Recognition of an RNB domain-containing protein by a helical minibinder

The target is an RNB domain-containing protein from Actinomycetes, and the chain studied here may be a single domain of it. Its site is a group of largely hydrophobic strands, bordered by loops that carry several polar and acidic residues.

Target sequence: MAIRPQQVHPVPEPLVRALEALRHELNIPDDFPPAVHDAAVAAAAAPRLPSLDRTDLELVTIDPEGSRDLDQAVLIGAADTGFTVWYAIADVAAFVHPGDPIDVEAHGRGQTLYAPHQRTPLHPPELSEDAASLLPHTVRPAVLWELGLDEQGALRSTSVRRALVRSRA

Starting sequence of the 85-residue minibinder: GKYKEIAKRAYKNLKKTPESEKIINVAYMIAALIAVELSGASDEKKRRAKRLFKIMIYKYVDGENPESEEEFKKLKEKLLELLSQ

Predicted structure:
Amino acid sequence: MAIRPQQVHPVPEPLVRALEALRHELNIPDDFPPAVHDAAVAAAAAPRLPSLDRTDLELVTIDPEGSRDLDQAVLIGAADTGFTVWYAIADVAAFVHPGDPIDVEAHGRGQTLYAPHQRTPLHPPELSEDAASLLPHTVRPAVLWELGLDEQGALRSTSVRRALVRSRA
Amino acid sequence: GKYKEIAKRAYKNLKKTPESEKIINVAYMIAALIAVELSGASDEKKRRAKRLFKIMIYKYVDGENPESEEEFKKLKEKLLELLSQ
């Protein structure tokens, strides 16, 4: 068995160096490692779902128009003295196990608090844009916050539960 | 409107809430984030606020404690800077 150097240059060397220098200067990761993608596909098929059903809440997503990574939905209702806010956050942790490739990658990406020139999502698209995304009319696991606010917007009560939700838009 | 007042109240209360009161901090951060989303803030401000909040929720709500209270404080300080603009 012999190892031989290859002289194939599929991309011009100056362009390769320029692209690597730009990525380094901007500190932007390219995409997720293949192992993370593979783990995400498997995880999407086996979520840990909560027993609490709050699909009765008429939650509406508030992410930008056309987004597929729908990770927040809201419902605001009147109360006797003020109002109630229900805020659902896509529960990606229902798909992730501590220390798995998805979790390790997310923690590393969380070290960079700003990503001004491109999106740097915490989780791969098989979760963030599909299985965990609060896509309208789909039942999804969520971390559901319930906030009681008075007429001046001061917090009077708070609770948080993992729940199944079904956003309406 | 009402959302601007909620934002002002949430920011004020978040600023004075001790870092040890993590649940109350997160509740005020939620109120502030909703107000930013509904107030017509720039897409960049919304994106930055959302990222900071998602990092905090993932590390806190998923049962994983940050290595230190210092990480929570760092994230809170960055969110407060963003909200003060």
């Amino acid at each position: 068995m012999a190892i031989r150097p290859q002289q194939v240059h599929p991309v011009p060397e100056p362009l390769v160096r320029a692209l690597e220098a730009l990525r380094h200067e901007l500190n932007i990761p390219d995409d997720f490692p293949p192992a993370v993608h593979d783990a995400a596909v498997a995880a999407a098929a086996a979520p840990r779902l909560p027993s609490l059903d709050r699909t009765d809440l008429e939650l509406v997503t508030i992410d930008p128009e056309g987004s597929r990574d729908l990770d927040q939905a809201v419902l605001i209702g009147a109360a006797d003295t003020g109002f109630t806010v229900w805020y659902a956050i896509a529960d990606v942790a229902a798909f992730v196990h501590p220390g798995d490739p998805i979790d390790v990658e997310a923690h590393g990406r969380g070290q960079t608090l700003y990503a001004p020139h491109q999106r740097t999502p915490l989780h791969p698209p098989e979760l963030s844009e599909d299985a965990a995304s609060l896509l309208p009319h789909t039942v999804r696991p969520a971390v559901l916050w319930e906030l009681g606010l008075d007429e001046q917007g001061a917090l009077r009560s708070t609770s948080v539960r993992r729940a199944l939700v079904r956003s309406r838009a | 409107g009402k959302y601007k007042e909620i934002a002002k109240r949430a920011y004020k209360n978040l600023k004075k809430t001790p870092e040890s009161e993590k649940i109350i901090n997160v509740a005020y951060m939620i109120a502030a984030l909703i107000a930013v989303e509904l107030s017509g803030a720039s897409d960049e401000k919304k994106r930055r606020a959302k990222r900071l909040f998602k990092i905090m929720i993932y590390k806190y709500v998923d049962g994983e404690n940050p290595e230190s209270e210092e990480e929570f404080k760092k994230l809170k300080e960055k969110l407060l800077e963003l909200l003060s603009q």

All structures and binding effects described here are computed predictions, and experiments might show something different.

In the starting model, the binder's first helix touches target Phe83 and Gln152. Its second lies across target Tyr87, Trp145 and Leu155, while its third covers target Ile89 and forms salt bridges with target Asp63 and Asp71. Substitutions are always in the binder, and each mutant is made from and compared with the parent sequence, meaning the best design so far.

The first mutant combines Tyr3Phe, Ala27Thr and Lys59Gln. Ala27 rests against target Leu155, Lys59 only grazes target His107 and Gln111, and Tyr3 has no steady partner. In the prediction, the set appears detrimental to binding. The mutant cannot be placed reliably on the target. A branched threonine may crowd target Leu155, but its effect is not isolated.

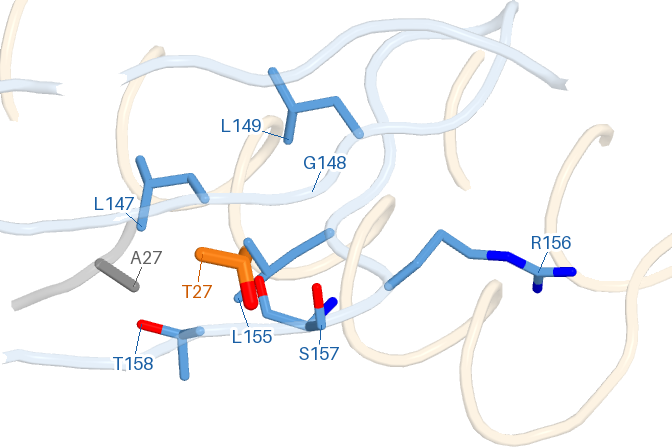
Ala27Thr overlaid on the parent's pose near target Leu147 and Leu155, with the old side chain in gray, the new one in orange and target residues in blue. These views use one predicted model apiece and draw its polar contacts as dashes; only those that persist from model to model count as bonds in the text.

Ala27Phe, Arg48Phe and Ile57Glu come next. Ala27 and Ile57 touch target Leu155 and Ile89, respectively, while Arg48 makes no lasting contact. Carrying these substitutions, the binder is predicted to bind far worse than the parent sequence. No dependable pose emerges. Both a bulky ring in an alanine's space and a charge against a hydrophobic strand are plausible causes.

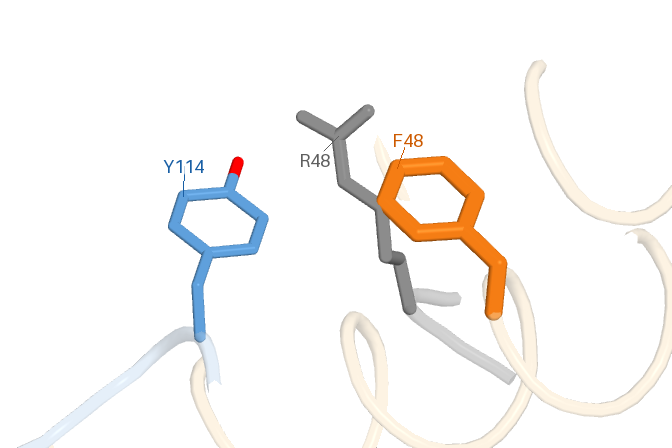
Arg48Phe overlaid on the parent's pose near target Tyr114.

Tyr3Trp and Glu5Tyr alter residues without steady contacts, and the accompanying Ile30Glu alters one that sits among target Tyr87, Trp145 and Leu147. This mutant is expected to associate with the target less readily than the parent sequence. Its placement is uncertain, though the cost of stripping water from a carboxylate in so nonpolar a patch could account for the loss.

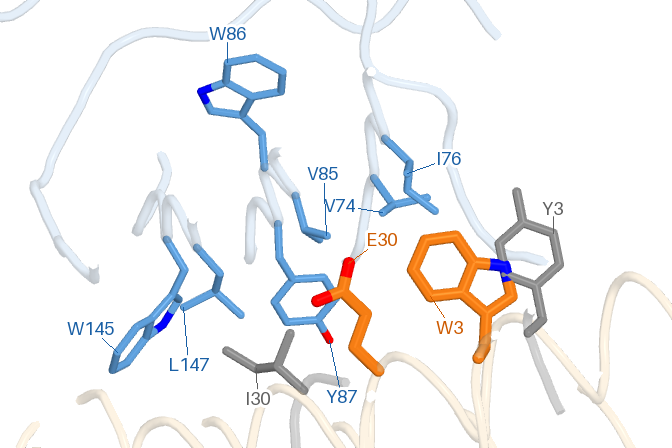
Ile30Glu and Tyr3Trp with target Ile76, Tyr87, Trp145 and Leu147.

Another mutant joins Ala27Glu, Glu37Lys and Arg48His. Ala27 meets target Leu155, Glu37 touches target Ile62 and hydrogen-bonds to target Gln72, and Arg48 has no regular partner. Applied to the parent sequence, the combination strongly disfavors modelled binding. No clear arrangement is found. A charge beside the target leucine, or disruption of the hydrogen bond, may contribute.

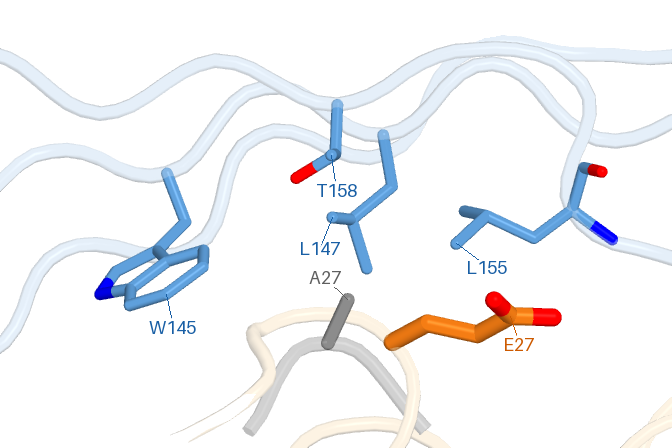
Ala27Glu overlaid on the parent's pose near target Trp145, Leu147 and Leu155.

Lys2Met changes a single residue in the first helix that has no persistent contact with the target. The computed result is a loss in affinity, and the pose becomes uncertain. The contacts do not explain this. If so peripheral a change can unsettle the starting model, the other losses from this parent should be interpreted cautiously.

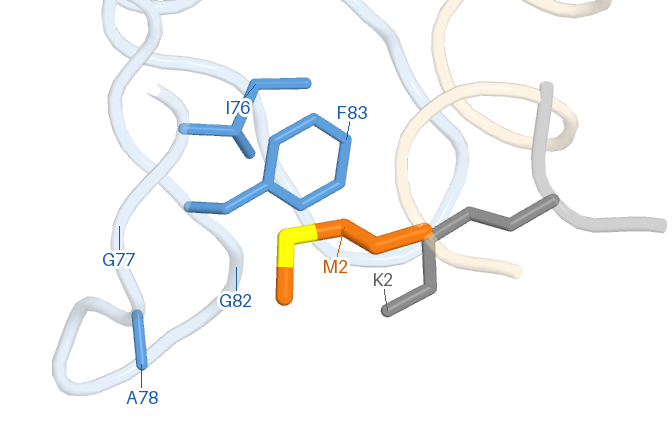
Lys2Met overlaid on the parent's pose near target Ile76 and Phe83.

Val26Ile, Ile30Val and Glu77Lys are tried together. Val26 and Ile30 both lean on target Trp145, with Ile30 also reaching target Tyr87 and Leu147, whereas Glu77 in the fourth helix has no stable contact. The substitutions appear detrimental to predicted binding. The complex is poorly defined. Although the first two changes are conservative, shifting bulk along the helix may spoil the fit around the tryptophan.

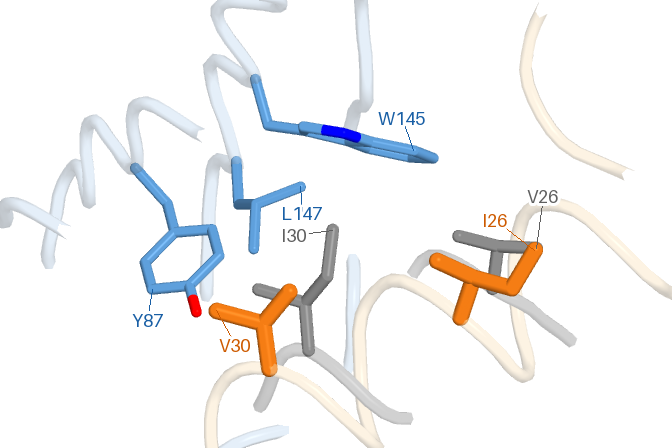
Ile30Val and Val26Ile with target Tyr87, Trp145 and Leu147.

The next mutant contains Lys2Ile, Arg9Asn and Phe53Leu. Lys2 lacks a steady partner, Arg9 hydrogen-bonds to the backbone of target Gln152, and Phe53 lies on target Tyr87 and Ile89. With these changes, the binder is expected to bind far worse than the parent sequence. It has no trustworthy pose. Two separate contact patches are altered at once, and the loss cannot be assigned to any one substitution.

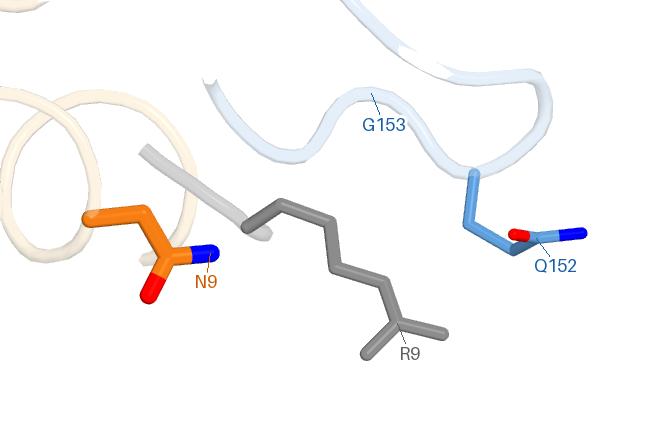
Arg9Asn overlaid on the parent's pose near target Gln152 and Gly153.

Tyr3Pro, Glu64Arg and Leu75Lys affect the first helix, a loop and the fourth helix. Of the original residues, only Leu75 has a steady contact, with target Leu113. Introduced into the parent sequence, the trio is predicted to disfavor binding. Its position on the target is unresolved. Proline may disturb the helix, and lysine is probably a poor substitute in a contact between leucines.

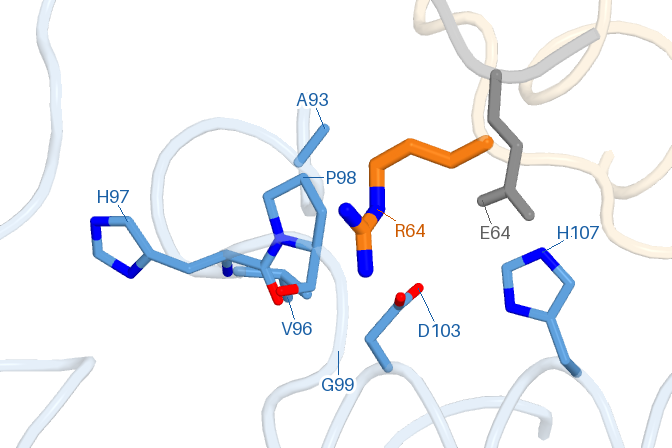
Glu64Arg overlaid on the parent's pose near target His97, Asp103 and His107.

Ile34Phe, Glu37Asp and Arg48Leu follow. Ile34 sits against target Val74 and Tyr87, Glu37 reaches target Ile62 and Gln72, and Arg48 has no consistent contact. Modelled against the target, this mutant shows a large loss in affinity. No reliable geometry results, but the phenyl ring may be too large for its place, and aspartate may be too short to retain glutamate's contacts.

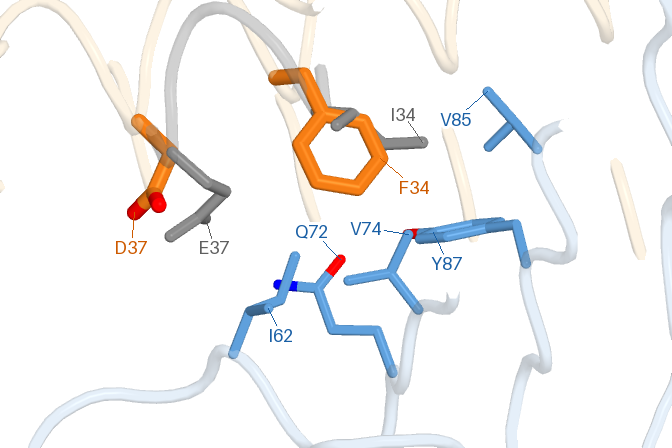
Ile34Phe and Glu37Asp overlaid on the parent's pose near target Ile62, Gln72, Val74 and Tyr87.

Phe53Ala, Ile57Thr and Tyr60Phe all fall in the third helix of the still unchanged parent sequence. Phe53 covers target Tyr87 and Ile89, Ile57 also touches that isoleucine, and Tyr60 has no steady partner. The combination appears beneficial to predicted binding, and this mutant becomes the parent sequence.

The binder shifts on the target. Ala53 still meets target Tyr87, Thr57 fits among target Ile89, Val143 and Trp145 and hydrogen-bonds to the tryptophan, and Phe60 reaches target Val160. Binder Ile24 and Tyr28 gain contacts with target Leu155 and Ala154, respectively, and binder Tyr58 bonds to the backbone of target Ala90. In exchange, binder Arg51 loses its bonds to the backbone of target Arg109 and Thr120, and binder Ile55 leaves target Gly110. Smaller side chains may let the helix settle better on the strands, though the credit belongs to the set.

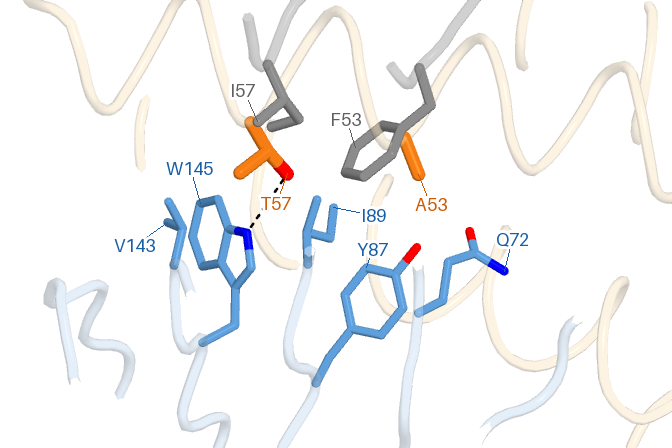
Ile57Thr and Phe53Ala with target Tyr87, Ile89, Val143 and Trp145.

Ile34Thr alone replaces the side chain that touches target Val74 and Tyr87. The mutant is predicted to associate less readily than the parent sequence and is not kept. The pose moves, placing Thr34 against target Val74, Ile76 and Val85 and binder Leu38 against the first two, while binder Arg47 draws away from the like charge of target Arg119. These changes look helpful and do not readily explain the loss, although giving up target Tyr87 may carry a cost in this parent.

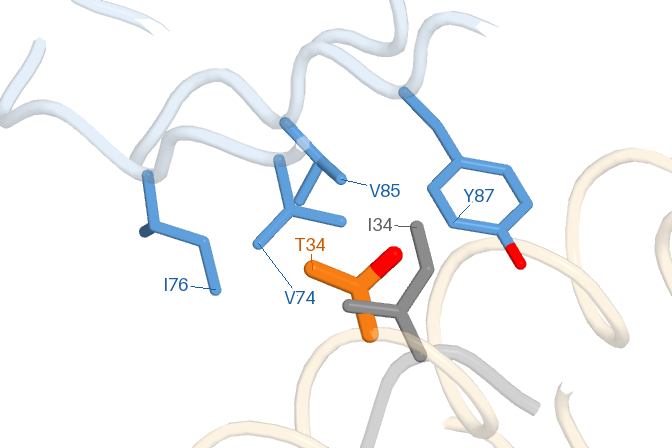
Ile34Thr with target Val74, Ile76, Val85 and Tyr87.

Arg9Met, Val26Thr and Tyr28Trp are then combined. Arg9 now hydrogen-bonds to the backbone of target Glu151 and Gln152, Val26 touches target Trp145, and Tyr28 lies on target Ala154 and Leu155, bonding to the latter's backbone. Applied to the parent sequence, these substitutions disfavor computed binding. Met9 touches target Ala154, and Thr26 and Trp28 keep their predecessors' neighbors, but the backbone bonds disappear. Binder Ile24 and Ile34 lose target Leu155 and Val74, respectively, while binder Glu37 gains packing against target Gln72. The missing tyrosine hydroxyl and looser hydrophobic packing may both matter.

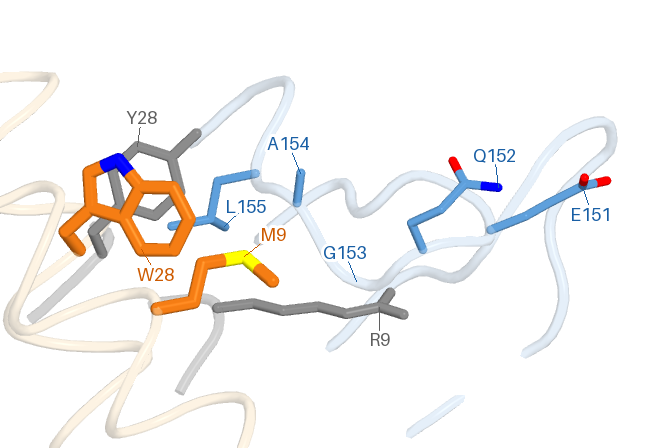
Tyr28Trp and Arg9Met with the target loop from Glu151 to Leu155.

Another mutant brings together Ala31Gln, Glu37Lys and Lys54Asn. Ala31 just brushes target Leu147, Glu37 touches target Ile62, and Lys54 pairs with target Asp71 while resting on target Ile89. The prediction is a large loss in affinity, with no well-defined complex. Removing a salt bridge and pushing a larger polar group toward a leucine are both possible causes.

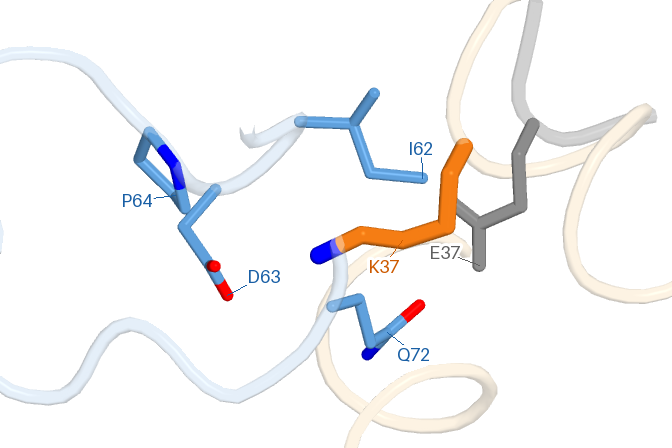
Glu37Lys with target Ile62, Asp63, Pro64 and Gln72.

Asn13Arg replaces an amide that hydrogen-bonds to the backbone of target Gly153. In the model, it appears detrimental to binding. Arg13 lies against target Ala154 without that bond, and binder Tyr28 loses its contact with the same alanine. The short asparagine probably matches the distance to the loop better.

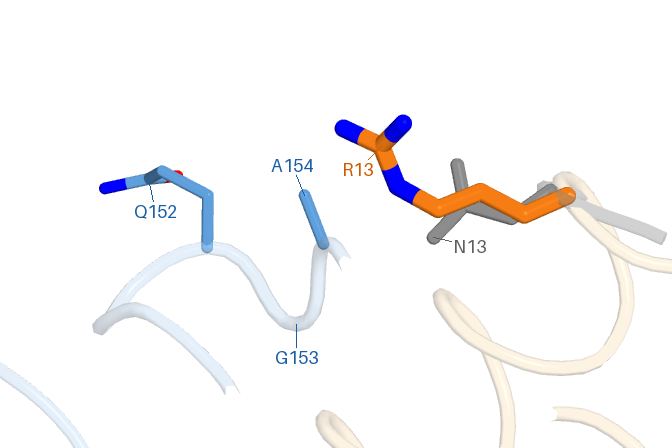
Asn13Arg with target Gln152, Gly153 and Ala154.

Arg9Leu replaces a side chain that lies on target Gln152 and Gly153 and bonds to the backbone of target Glu151 and Gln152. Carrying it, the binder is predicted to bind far better than the parent sequence, and the substitution is carried forward. Leu9 retains the packing without the hydrogen bonds. Such bonds, in competition with water, may be worth little, while leucine covers the loop with less flexibility and no charge to desolvate. Polar asparagine and flexible methionine may offer less here, though neither is tested alone.

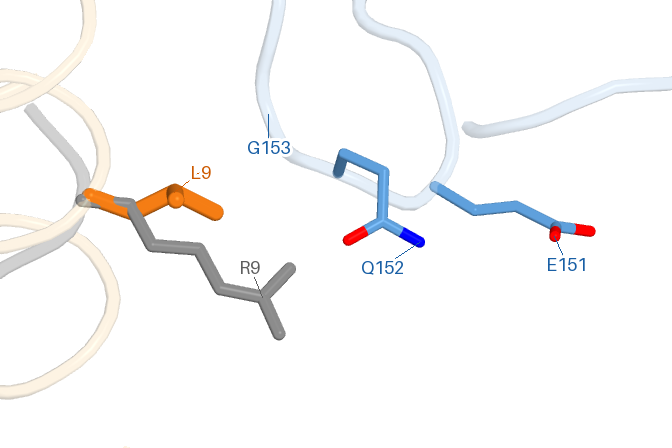
Arg9Leu with target Glu151, Gln152 and Gly153.

Glu5Lys, Ile34Thr and Glu37Leu are applied to this new parent. Glu5 has no steady contact, Ile34 touches target Val74 and Tyr87, and Glu37 meets target Ile62 and hydrogen-bonds to target Gln72. Together the substitutions favor predicted binding, and all are kept.

Lys5 remains without a partner, Thr34 lies against target Val74, Ile76 and Val85, and Leu37 keeps only the contact with target Ile62. Binder Tyr3 and Ile6 now reach target Ile76, and binder Asn13 adds a bond to the backbone of target Gln152. Binder Lys50 loses its salt bridge to target Asp71, and binder Val61 leaves target Arg162. Leucine may suit the target isoleucine better than glutamate does, but no substitution is isolated. Since Ile34Thr alone lowers predicted affinity in the earlier parent, its companions may outweigh its cost, or its effect may depend on the surrounding sequence.

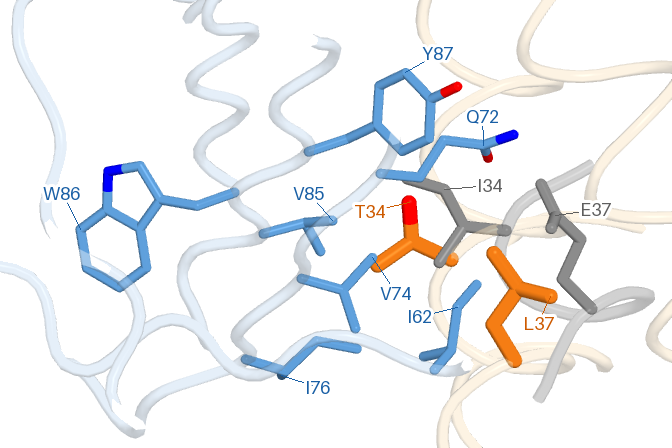
Ile34Thr and Glu37Leu with target Ile62, Gln72, Val74, Ile76 and Val85.

This mutant is the best design overall, with a confidently modelled interface and far better predicted binding than the start. It carries Glu5Lys, Arg9Leu, Ile34Thr, Glu37Leu, Phe53Ala, Ile57Thr and Tyr60Phe.

Final sequence: GKYKKIAKLAYKNLKKTPESEKIINVAYMIAALTAVLLSGASDEKKRRAKRLAKIMTYKFVDGENPESEEEFKKLKEKLLELLSQ

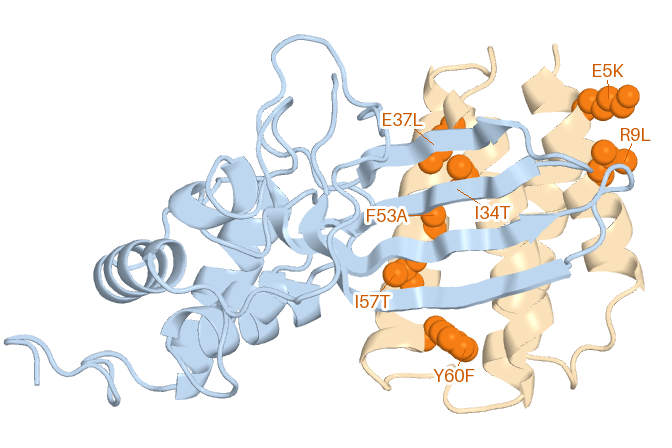
The final complex, with the target in pale blue, the binder in pale orange and side chains that differ from the start as orange spheres.

The predictions favor a binder with a closely fitted, mostly nonpolar face. Binder Val26, Ala27, Ile30 and Ala31 cover the region around target Trp145, Leu147, Leu149 and Leu155, and binder Thr34, Leu37 and Leu38 extend the surface toward target Ile62, Val74 and Ile76, although the threonine is favored only in combination. In the third helix, small Ala53, hydrogen-bonding Thr57 and Phe60 are favored as a set, while binder Lys50 and Lys54 complement target Asp63 and Asp71. The clearest evidence concerns the target loop around Gln152, where single substitutions favor leucine at binder position 9 and asparagine at 13, each over arginine. With less certainty, because the changes come in groups, the predictions argue against acidic residues at binder positions 27, 30 and 57, large rings at 27 and 34, lysine or aspartate at 37, and removal of the Tyr28 hydroxyl or the Lys54 charge.